# Fitting a helical minibinder to a bacterial carrier domain

The starting design was a 94-residue minibinder that lay against its target, a bacterial carrier domain-containing protein, with two helices. All structures and binding outcomes described here are computational predictions, and none comes from an assay.

Target sequence: MTDTNYRQDIRSFLENFIGEEDFADEDDIFELGLVSSLMAMQLVLYVEKTLAIRVESEDLDLDNFRSIARMDTFMRARSVSANG

Starting binder sequence: SNDLSLEEFLALFEEFQAELEELIQELEAAAEEAGPTGAERRELASQIMKLLAGAHKISRAAEEGQTKGEEEMEEILEAAEELIAEWEERRDRQ

Co-folded model of the target and the binder:
Amino acid sequence: MTDTNYRQDIRSFLENFIGEEDFADEDDIFELGLVSSLMAMQLVLYVEKTLAIRVESEDLDLDNFRSIARMDTFMRARSVSANG
Amino acid sequence: SNDLSLEEFLALFEEFQAELEELIQELEAAAEEAGPTGAERRELASQIMKLLAGAHKISRAAEEGQTKGEEEMEEILEAAEELIAEWEERRDRQ
Repeated sequence: MTDTNYRQDIRSFLENFIGEEDFADEDDIFELGLVSSLMAMQLVLYVEKTLAIRVESEDLDLDNFRSIARMDTFMRARSVSANG
Repeated sequence: SNDLSLEEFLALFEEFQAELEELIQELEAAAEEAGPTGAERRELASQIMKLLAGAHKISRAAEEGQTKGEEEMEEILEAAEELIAEWEERRDRQ
């Protein structure tokens, strides 16, 4: 059965680019300078293709992608199933 | 005669993506030269996310078989160039 804890998946992906930095799930990864603009493109592709979350163009908003916690909230809302 | 095939359109889109990526790299370099604060990094990220949203909309339309979007591609590239000029102006006003 599918585990919907996206936070671990997102953190692991980010660590491939930025290493094991000490930051909270709520930290803004763009404002802190942890993630570049090109990494933003890779992050959206990862969410869409690897985590299988359909990202609509209207969803491409910094409020959805600026932290692990926000991405988790967005992805849970788009997965459409609380029961998994 | 017909308009672009889906295959031809996707090749055009790939070229557009490569050009957009180059412009985004240039945009980020221009912004870095301006000495951005954290708030300015967030502003930059928001600007780039809007460019990516435009590109994503074209890609989504292509998945549905649409082969229109060349004008939108040009508009996105122009917007990226305008943002580069804006950040270069900020740098020069230091």

On the binder's first helix, Glu21 and Gln25 rested on the target's Leu38, while Glu28 hydrogen-bonded to the target's Ser37. The second helix covered more ground. At one end, its Arg41 and Arg42 met the target's Glu31 and Asp63, respectively. In the middle, Ala45, Ile48, Met49, Leu52 and Ala53 faced a largely hydrophobic surface. At the other end, His56, Lys57 and Arg60 made polar contacts around the target's Glu48 and Ser57.

A script chose the substitutions, always in the binder, and each trial began from the best design so far.

## The first helix and the edges of the interface

Trial 1 changed Glu28 to Asp, Arg41 to Tyr and Ser46 to Tyr. The predicted effect on binding was strongly detrimental. Glu28 had hydrogen-bonded to the target's Ser37, Arg41 had leaned on its Glu31, and Ser46 had only grazed its Leu62. The variant could not be placed reliably on the target. A shorter acid might fall short of Ser37, and the rings might crowd the interface, but this trial could not separate those possibilities.

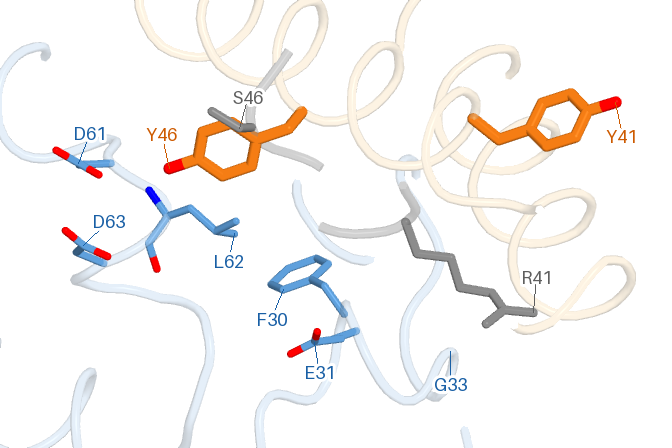
Ser46 to Tyr and Arg41 to Tyr, laid onto the earlier pose near the target's Phe30, Glu31 and Leu62, with old side chains gray, new ones orange and target residues blue. The close-ups each come from a single predicted structure, whose polar contacts are dashed; the discussion ignores those that don't recur across predictions.

Trial 2 changed Leu4 to Glu. Set against the best design so far, the variant was indistinguishable in modelled binding. Neither side chain made a lasting target contact from this loop, which probably explains why a new charge mattered so little. The substitution was not kept.

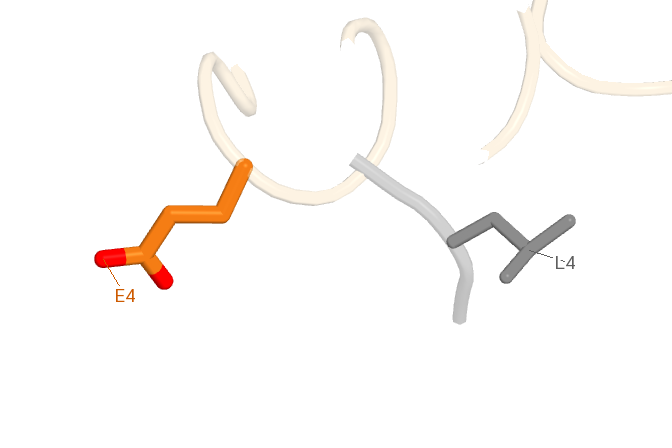
Leu4 to Glu, with the old binder laid onto the new pose and no target residue close enough to draw.

Trial 3, Gln25 to Glu, gave a similar predicted affinity. Gln25 had packed against the target's Leu38, whereas the glutamate just brushed it. The binder's Glu21 also left Leu38, while its Glu28 gained packing on the target's Ser37. The Leu38 contacts therefore seemed to be either minor or offset. Gln25 stayed.

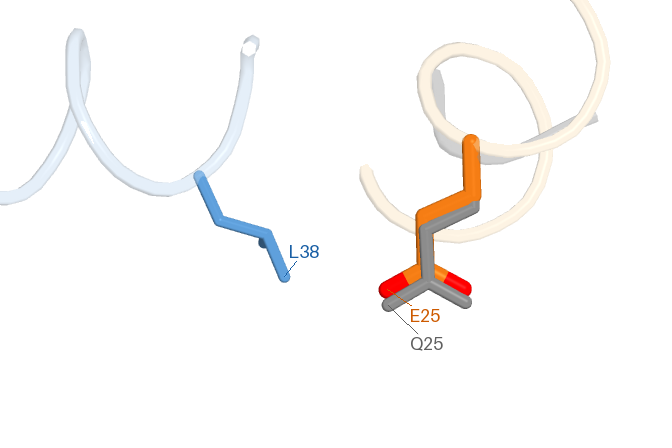
Gln25 to Glu beside the target's Leu38.

Trial 4 combined Ile24 to Tyr, Arg41 to His and Arg60 to Gln. Its computed effect on binding was very unfavorable, and no dependable pose emerged. Ile24 had sat lightly against the target's Ser37 and Leu38, and Arg41 against its Glu31. Arg60 had formed a salt bridge with the target's Glu48 and a hydrogen bond to the backbone of Val55. Neutral glutamine cannot make that salt bridge, though any of the substitutions could have caused the decline.

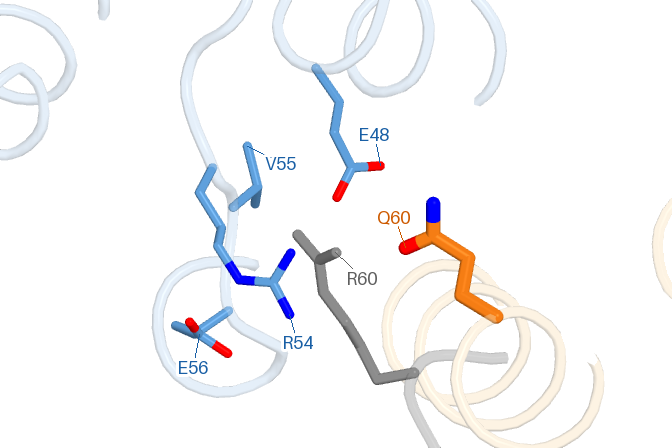
Arg60 to Gln, laid onto the earlier pose near the target's Glu48, Arg54, Val55 and Glu56.

## Along the second helix

Trial 5 changed Gln25 to Tyr, Gly38 to Ala and Arg42 to Tyr. Compared with the best design so far, its predicted binding was inferior. Tyr25 lost hold of the target's Leu38, which the binder's Ile24 picked up, and Ala38 stayed at the fringe of the target's Glu31. Tyr42 still packed on the target's Leu62 and hydrogen-bonded to Asp63 and Arg66, but the salt bridge to Asp63 was gone. The new hydrogen bonds apparently did not cover the combined cost.

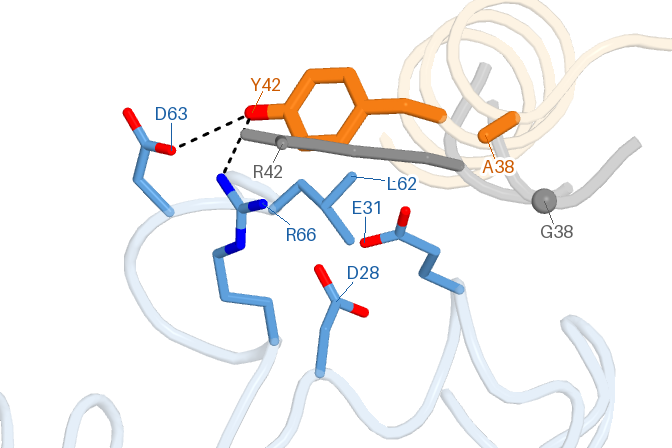
Arg42 to Tyr and Gly38 to Ala near the target's Glu31, Leu62, Asp63 and Arg66.

With Met49 to Val in trial 6, the expected affinity was lower. Methionine had reached the target's Leu60, Asp61 and Phe65. Valine kept Leu60 and Asp61 but lost Phe65. It is shorter, and its branching close to the backbone suits helices less well, so being hydrophobic was probably not enough here.

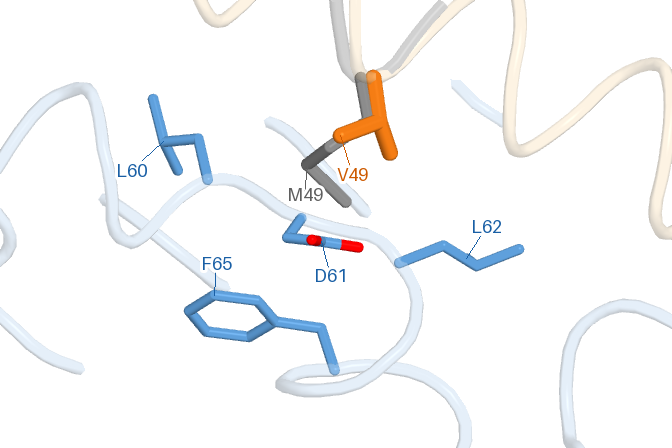
Met49 to Val beside the target's Leu60, Asp61, Leu62 and Phe65.

Trial 7 changed Arg42 to Phe, and the modelled effect on binding was detrimental. Arginine had packed on the target's Leu62 and paired with Asp63, despite the like charge of Arg66 nearby. The phenylalanine variant's placement was uncertain. Together with trial 5, this suggested that a flexible, charged side chain suited this polar edge better than an aromatic ring.

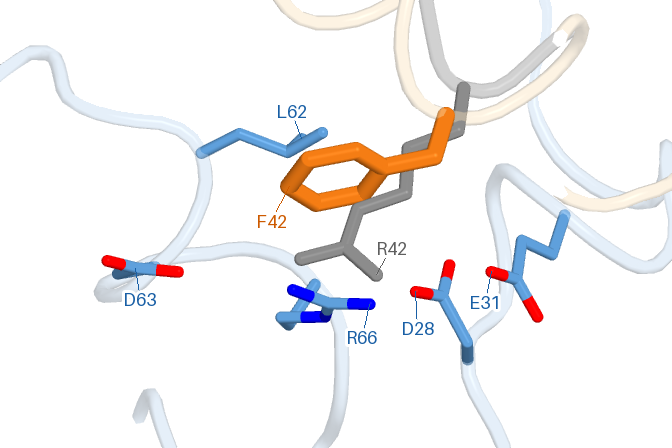
Arg42 to Phe near the target's Glu31, Leu62, Asp63 and Arg66.

Trial 8 made Arg41 to Tyr on its own. Against the best design so far, its computed binding was far inferior, with no trustworthy pose. This substitution alone was thus enough for a decline like that of trial 1. Arginine's packing on the target's Glu31 looked too modest to explain so much, although its positive charge may have helped beside that acid.

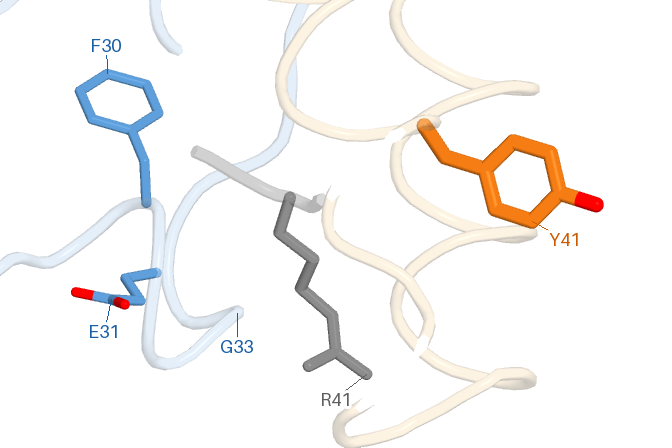
Arg41 to Tyr, laid onto the earlier pose beside the target's Phe30, Glu31 and Gly33.

Trial 9 brought together Ala45 to Ser, Ala53 to Thr and Arg60 to Glu. Predicted affinity was much lower, and the complex was poorly defined. Ala45 had nestled against the target's Phe30 and Leu62, and Ala53 against its Leu60. The variant put hydroxyl groups at those hydrophobic contacts and an acid where the target's Glu48 had found a positive partner. Each was a plausible liability, but none was isolated.

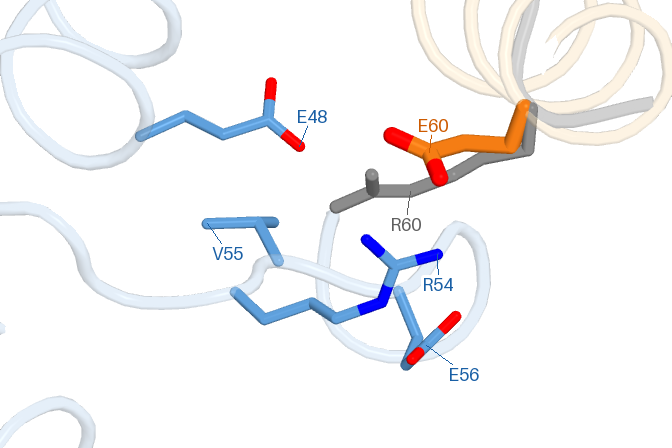
Arg60 to Glu, laid onto the earlier pose near the target's Glu48, Arg54, Val55 and Glu56.

Trial 10 changed Ala45 to Leu, Ala53 to Asp and Lys57 to Val. The expected effect on binding was severely detrimental, again without a credible pose. Leucine may have been too bulky beside the target's Phe30 and Leu62, and aspartate too polar for its Leu60. Lys57 had hydrogen-bonded to the target's Ser57 through its backbone, which valine could also do in principle.

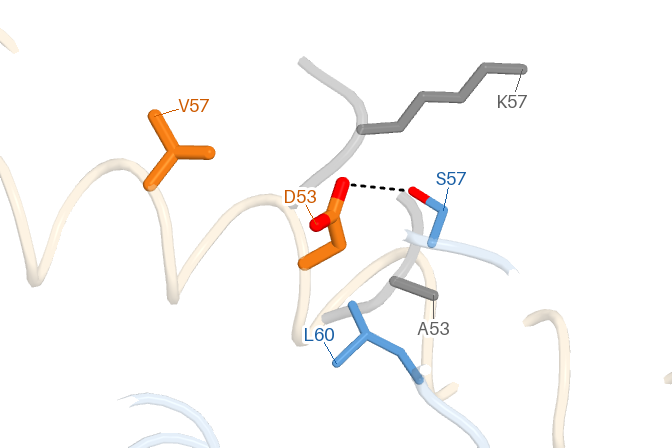
Ala53 to Asp and Lys57 to Val beside the target's Ser57 and Leu60.

Trial 11 changed Ala53 to Glu. Its modelled binding proved inferior to that of the best design so far. Glutamate kept the contact with the target's Leu60 and added Ser57. Elsewhere, the binder's Arg42 gained a salt bridge to Glu31, its His56 met Met41, and its Met49 traded Phe65 for Leu62. The larger, charged residue may have nudged the helix out of its better fit, despite the added contacts.

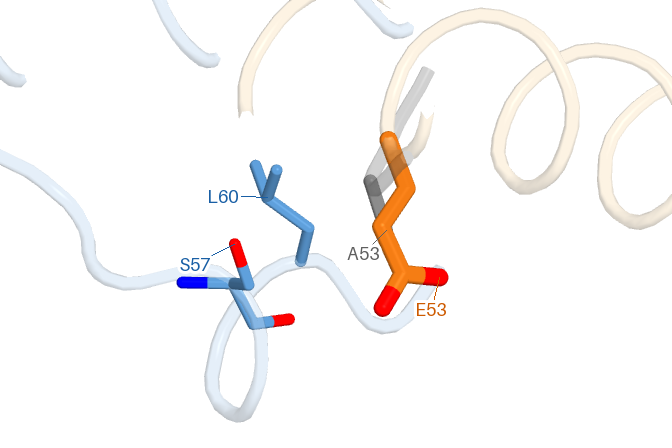
Ala53 to Glu against the target's Ser57 and Leu60.

For Met49 to Asn, in trial 12, computed affinity was far lower. Methionine's packing on the target's Leu60, Asp61 and Phe65 gave way to an unresolved pose. Asparagine is both short and polar, so it probably lacked the reach, as valine had, while also costing more to bury.

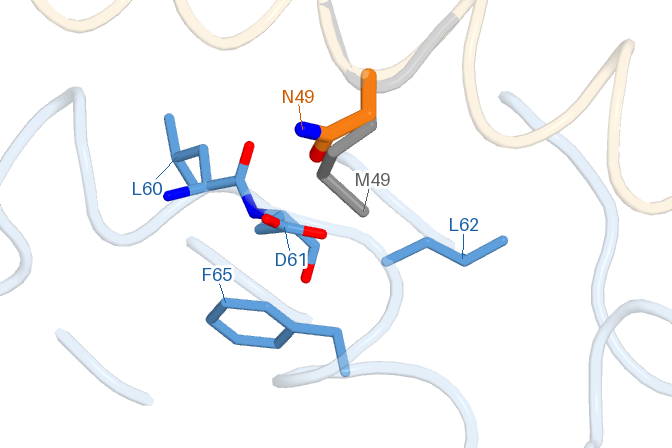
Met49 to Asn, laid onto the earlier pose near the target's Leu60, Asp61, Leu62 and Phe65.

Trial 13 made Arg41 to His alone, with a sharply unfavorable predicted effect on binding. No reliable pose replaced the one in which arginine lay on the target's Glu31. This substitution could have accounted for trial 4 by itself. Histidine and tyrosine are both rigid and mostly uncharged, which pointed to arginine's charge or flexible length as the useful property.

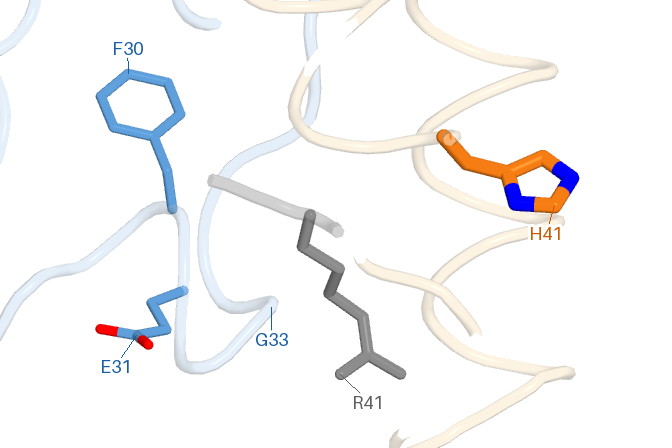
Arg41 to His, laid onto the earlier pose beside the target's Phe30, Glu31 and Gly33.

## The flanks of both helices

Trial 14 changed Ala39 to Asn. In predicted binding, it could not be told apart from the best design so far. Alanine had only skimmed the target's Glu31, and asparagine made no consistent contact. The binder's Arg60 also stopped packing on the target's Arg54, at no evident cost. The starting design remained in place.

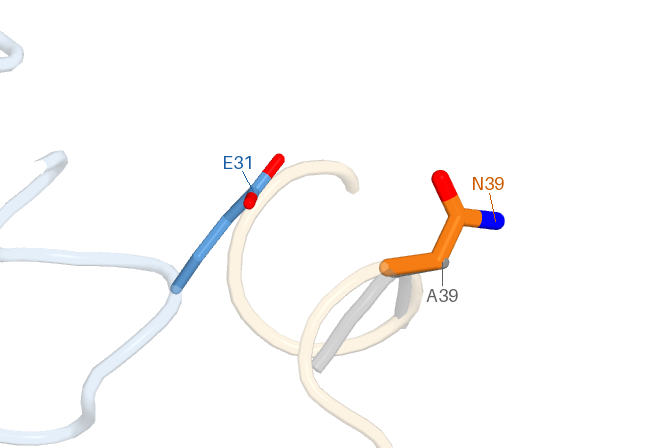
Ala39 to Asn near the target's Glu31.

Trial 15 combined Leu20 to Phe, Ile24 to Leu and Ala29 to Glu. Modelled affinity was much higher, and all three were carried forward. Where Ile24 had just grazed the target's Ser37 and Leu38, Leu24 packed on Ser37 and made a backbone hydrogen bond to it. The binder's His56 gained packing on the target's Ser57, while its Arg42 lost the salt bridge to Asp63.

Positions 20 and 29 had no sustained target contact before or after, though they may have influenced the binder's own fold. Leu24 made the most visible difference, but the gain could only be credited to the set.

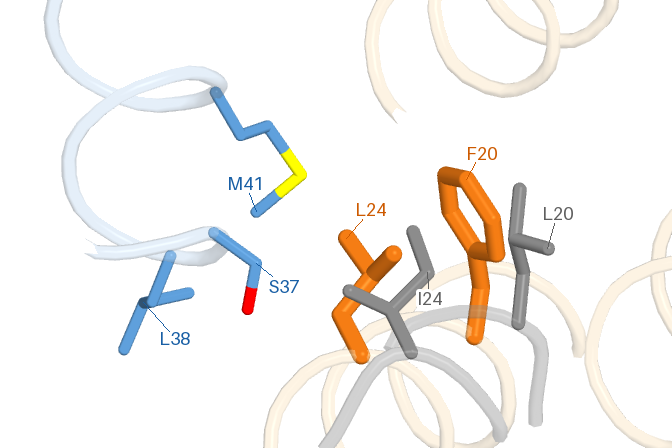
Ile24 to Leu and Leu20 to Phe near the target's Ser37, Leu38 and Met41.

## The middle of the interface

Trial 16 changed Met49 to Phe, and the computed effect on binding was favorable. By now methionine was touching the target's Leu60, Asp61, Leu62 and Phe65. Phenylalanine kept them all and also reached Phe30 and Ala40, apparently filling the hydrophobic hollow more completely. Leu24 lost its backbone hydrogen bond to the target's Ser37, yet this variant became the best design so far.

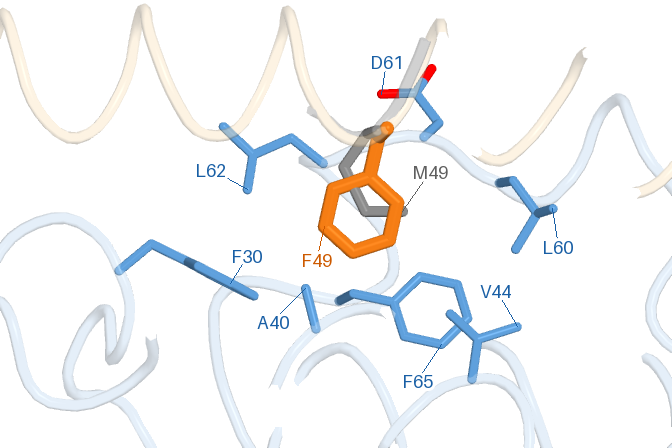
Met49 to Phe among the target's Phe30, Ala40, Leu60, Leu62 and Phe65.

Trial 17 changed Gly38 to Ile, Arg41 to Met and Leu52 to Glu. Beside the best design so far, its expected binding was far inferior, and its pose was unreliable. Gly38 had been marginally in touch with the target's Glu31, Arg41 had packed on Glu31 and Gly33, and Leu52 had covered Ala40 and Met41. Burying an acid at position 52 and removing the charge at 41 were both plausible causes.

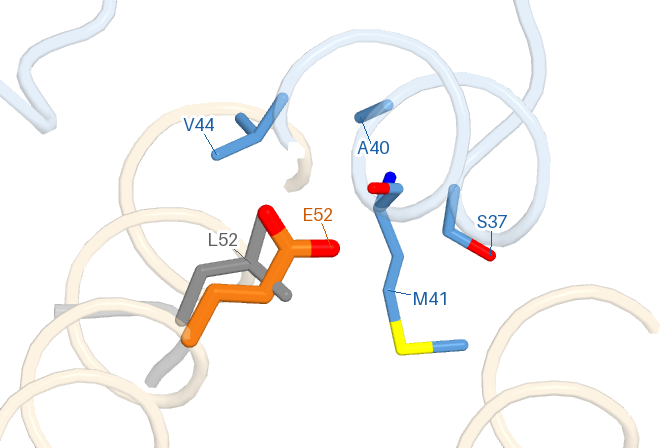
Leu52 to Glu near the target's Ser37, Ala40, Met41 and Val44.

Trial 18 combined Glu21 to Val, Phe49 to Met and His56 to Tyr. Predicted affinity was much lower. Val21 still packed on the target's Met41, but Met49 held only Leu60 and Phe65. Tyr56 kept the hydrogen bond to the target's Glu48 and lost those to Ser57 and the Val55 backbone. The binder's Lys57 also lost its bond to Ser57, although Arg42 gained packing on Leu62 and Arg60 a salt bridge to Glu56. Undoing trial 16 probably contributed, and the thinner hydrogen-bond network may have added to the loss.

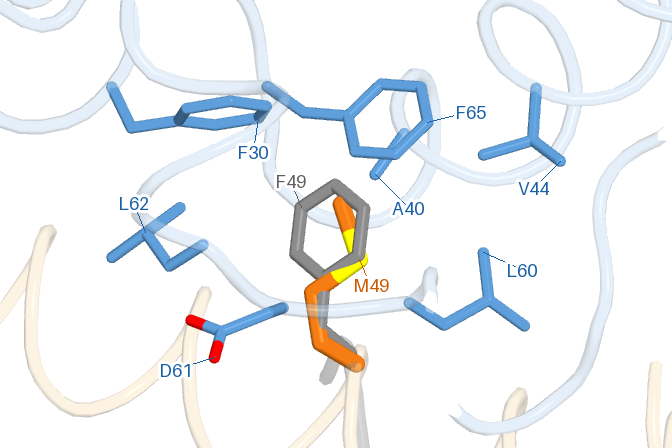
Phe49 to Met among the target's Phe30, Ala40, Leu60, Leu62 and Phe65.

Trial 19 changed Phe49 to Asn. The modelled effect on binding was strongly detrimental, leaving no convincing pose. The ring had spanned the hollow between the target's Phe30 and Leu60, and a small amide was presumably as ill-suited there as in trial 12.

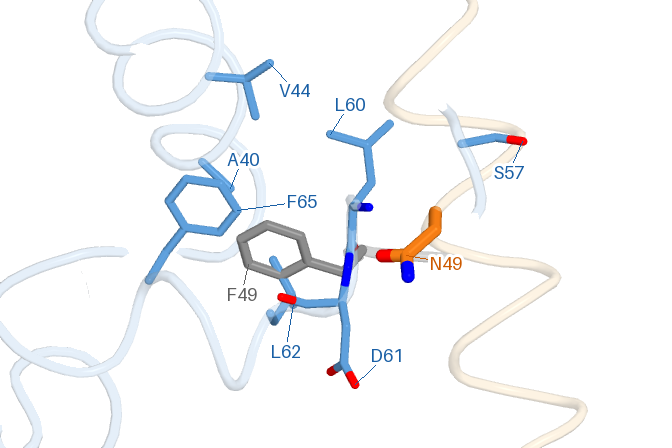
Phe49 to Asn near the target's Ala40, Leu60, Leu62 and Phe65.

## The complex and what the target wants

The best design overall came from trial 16 and carried Leu20 to Phe, Ile24 to Leu, Ala29 to Glu and Met49 to Phe. It was predicted to bind far better than the starting design, with a confidently modelled interface.

Final binder sequence: SNDLSLEEFLALFEEFQAEFEELLQELEEAAEEAGPTGAERRELASQIFKLLAGAHKISRAAEEGQTKGEEEMEEILEAAEELIAEWEERRDRQ

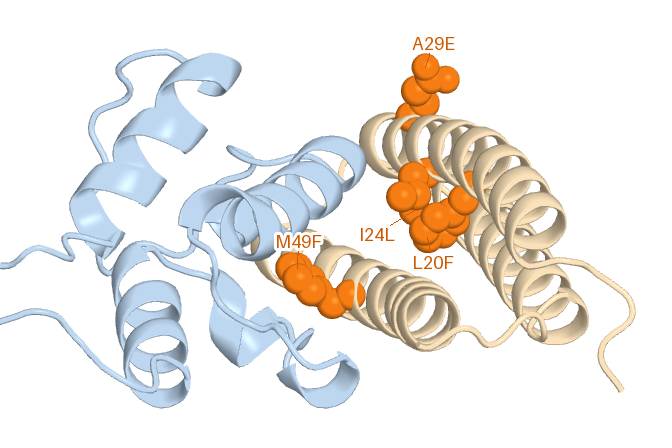
The whole final complex, with the target pale blue, the binder pale orange and side chains that differ from the start as orange spheres.

The predictions favor a large hydrophobic residue at binder position 49, reaching toward the target's Phe30, Ala40, Leu60, Leu62 and Phe65. Phenylalanine did best, followed by methionine, while valine and especially asparagine fared poorly. Around it, they favor keeping Ala53 small and uncharged. Ala45 and Leu52 completed the hydrophobic face, though they were only replaced in combinations.

At one end of that face, the predictions favor arginine at binder positions 41 and 42, both beside the target's Glu31 in the final model, and disfavor rings there. At the other, His56 and Arg60 engaged the target's Glu48 and Val55 backbone, with His56 also bonding to Ser57. On the first helix, Glu28 hydrogen-bonded to the target's Ser37. These three polar residues look worth preserving, although none was tested alone, and Phe20, Leu24 and Glu29 are best kept as a set.

Binder positions 4, 25 and 39 each tolerated the single substitution tried. The changes to avoid, according to these predictions, are shrinking the side chain at 49, putting charge or polarity into the hydrophobic middle, and replacing the arginine at 41.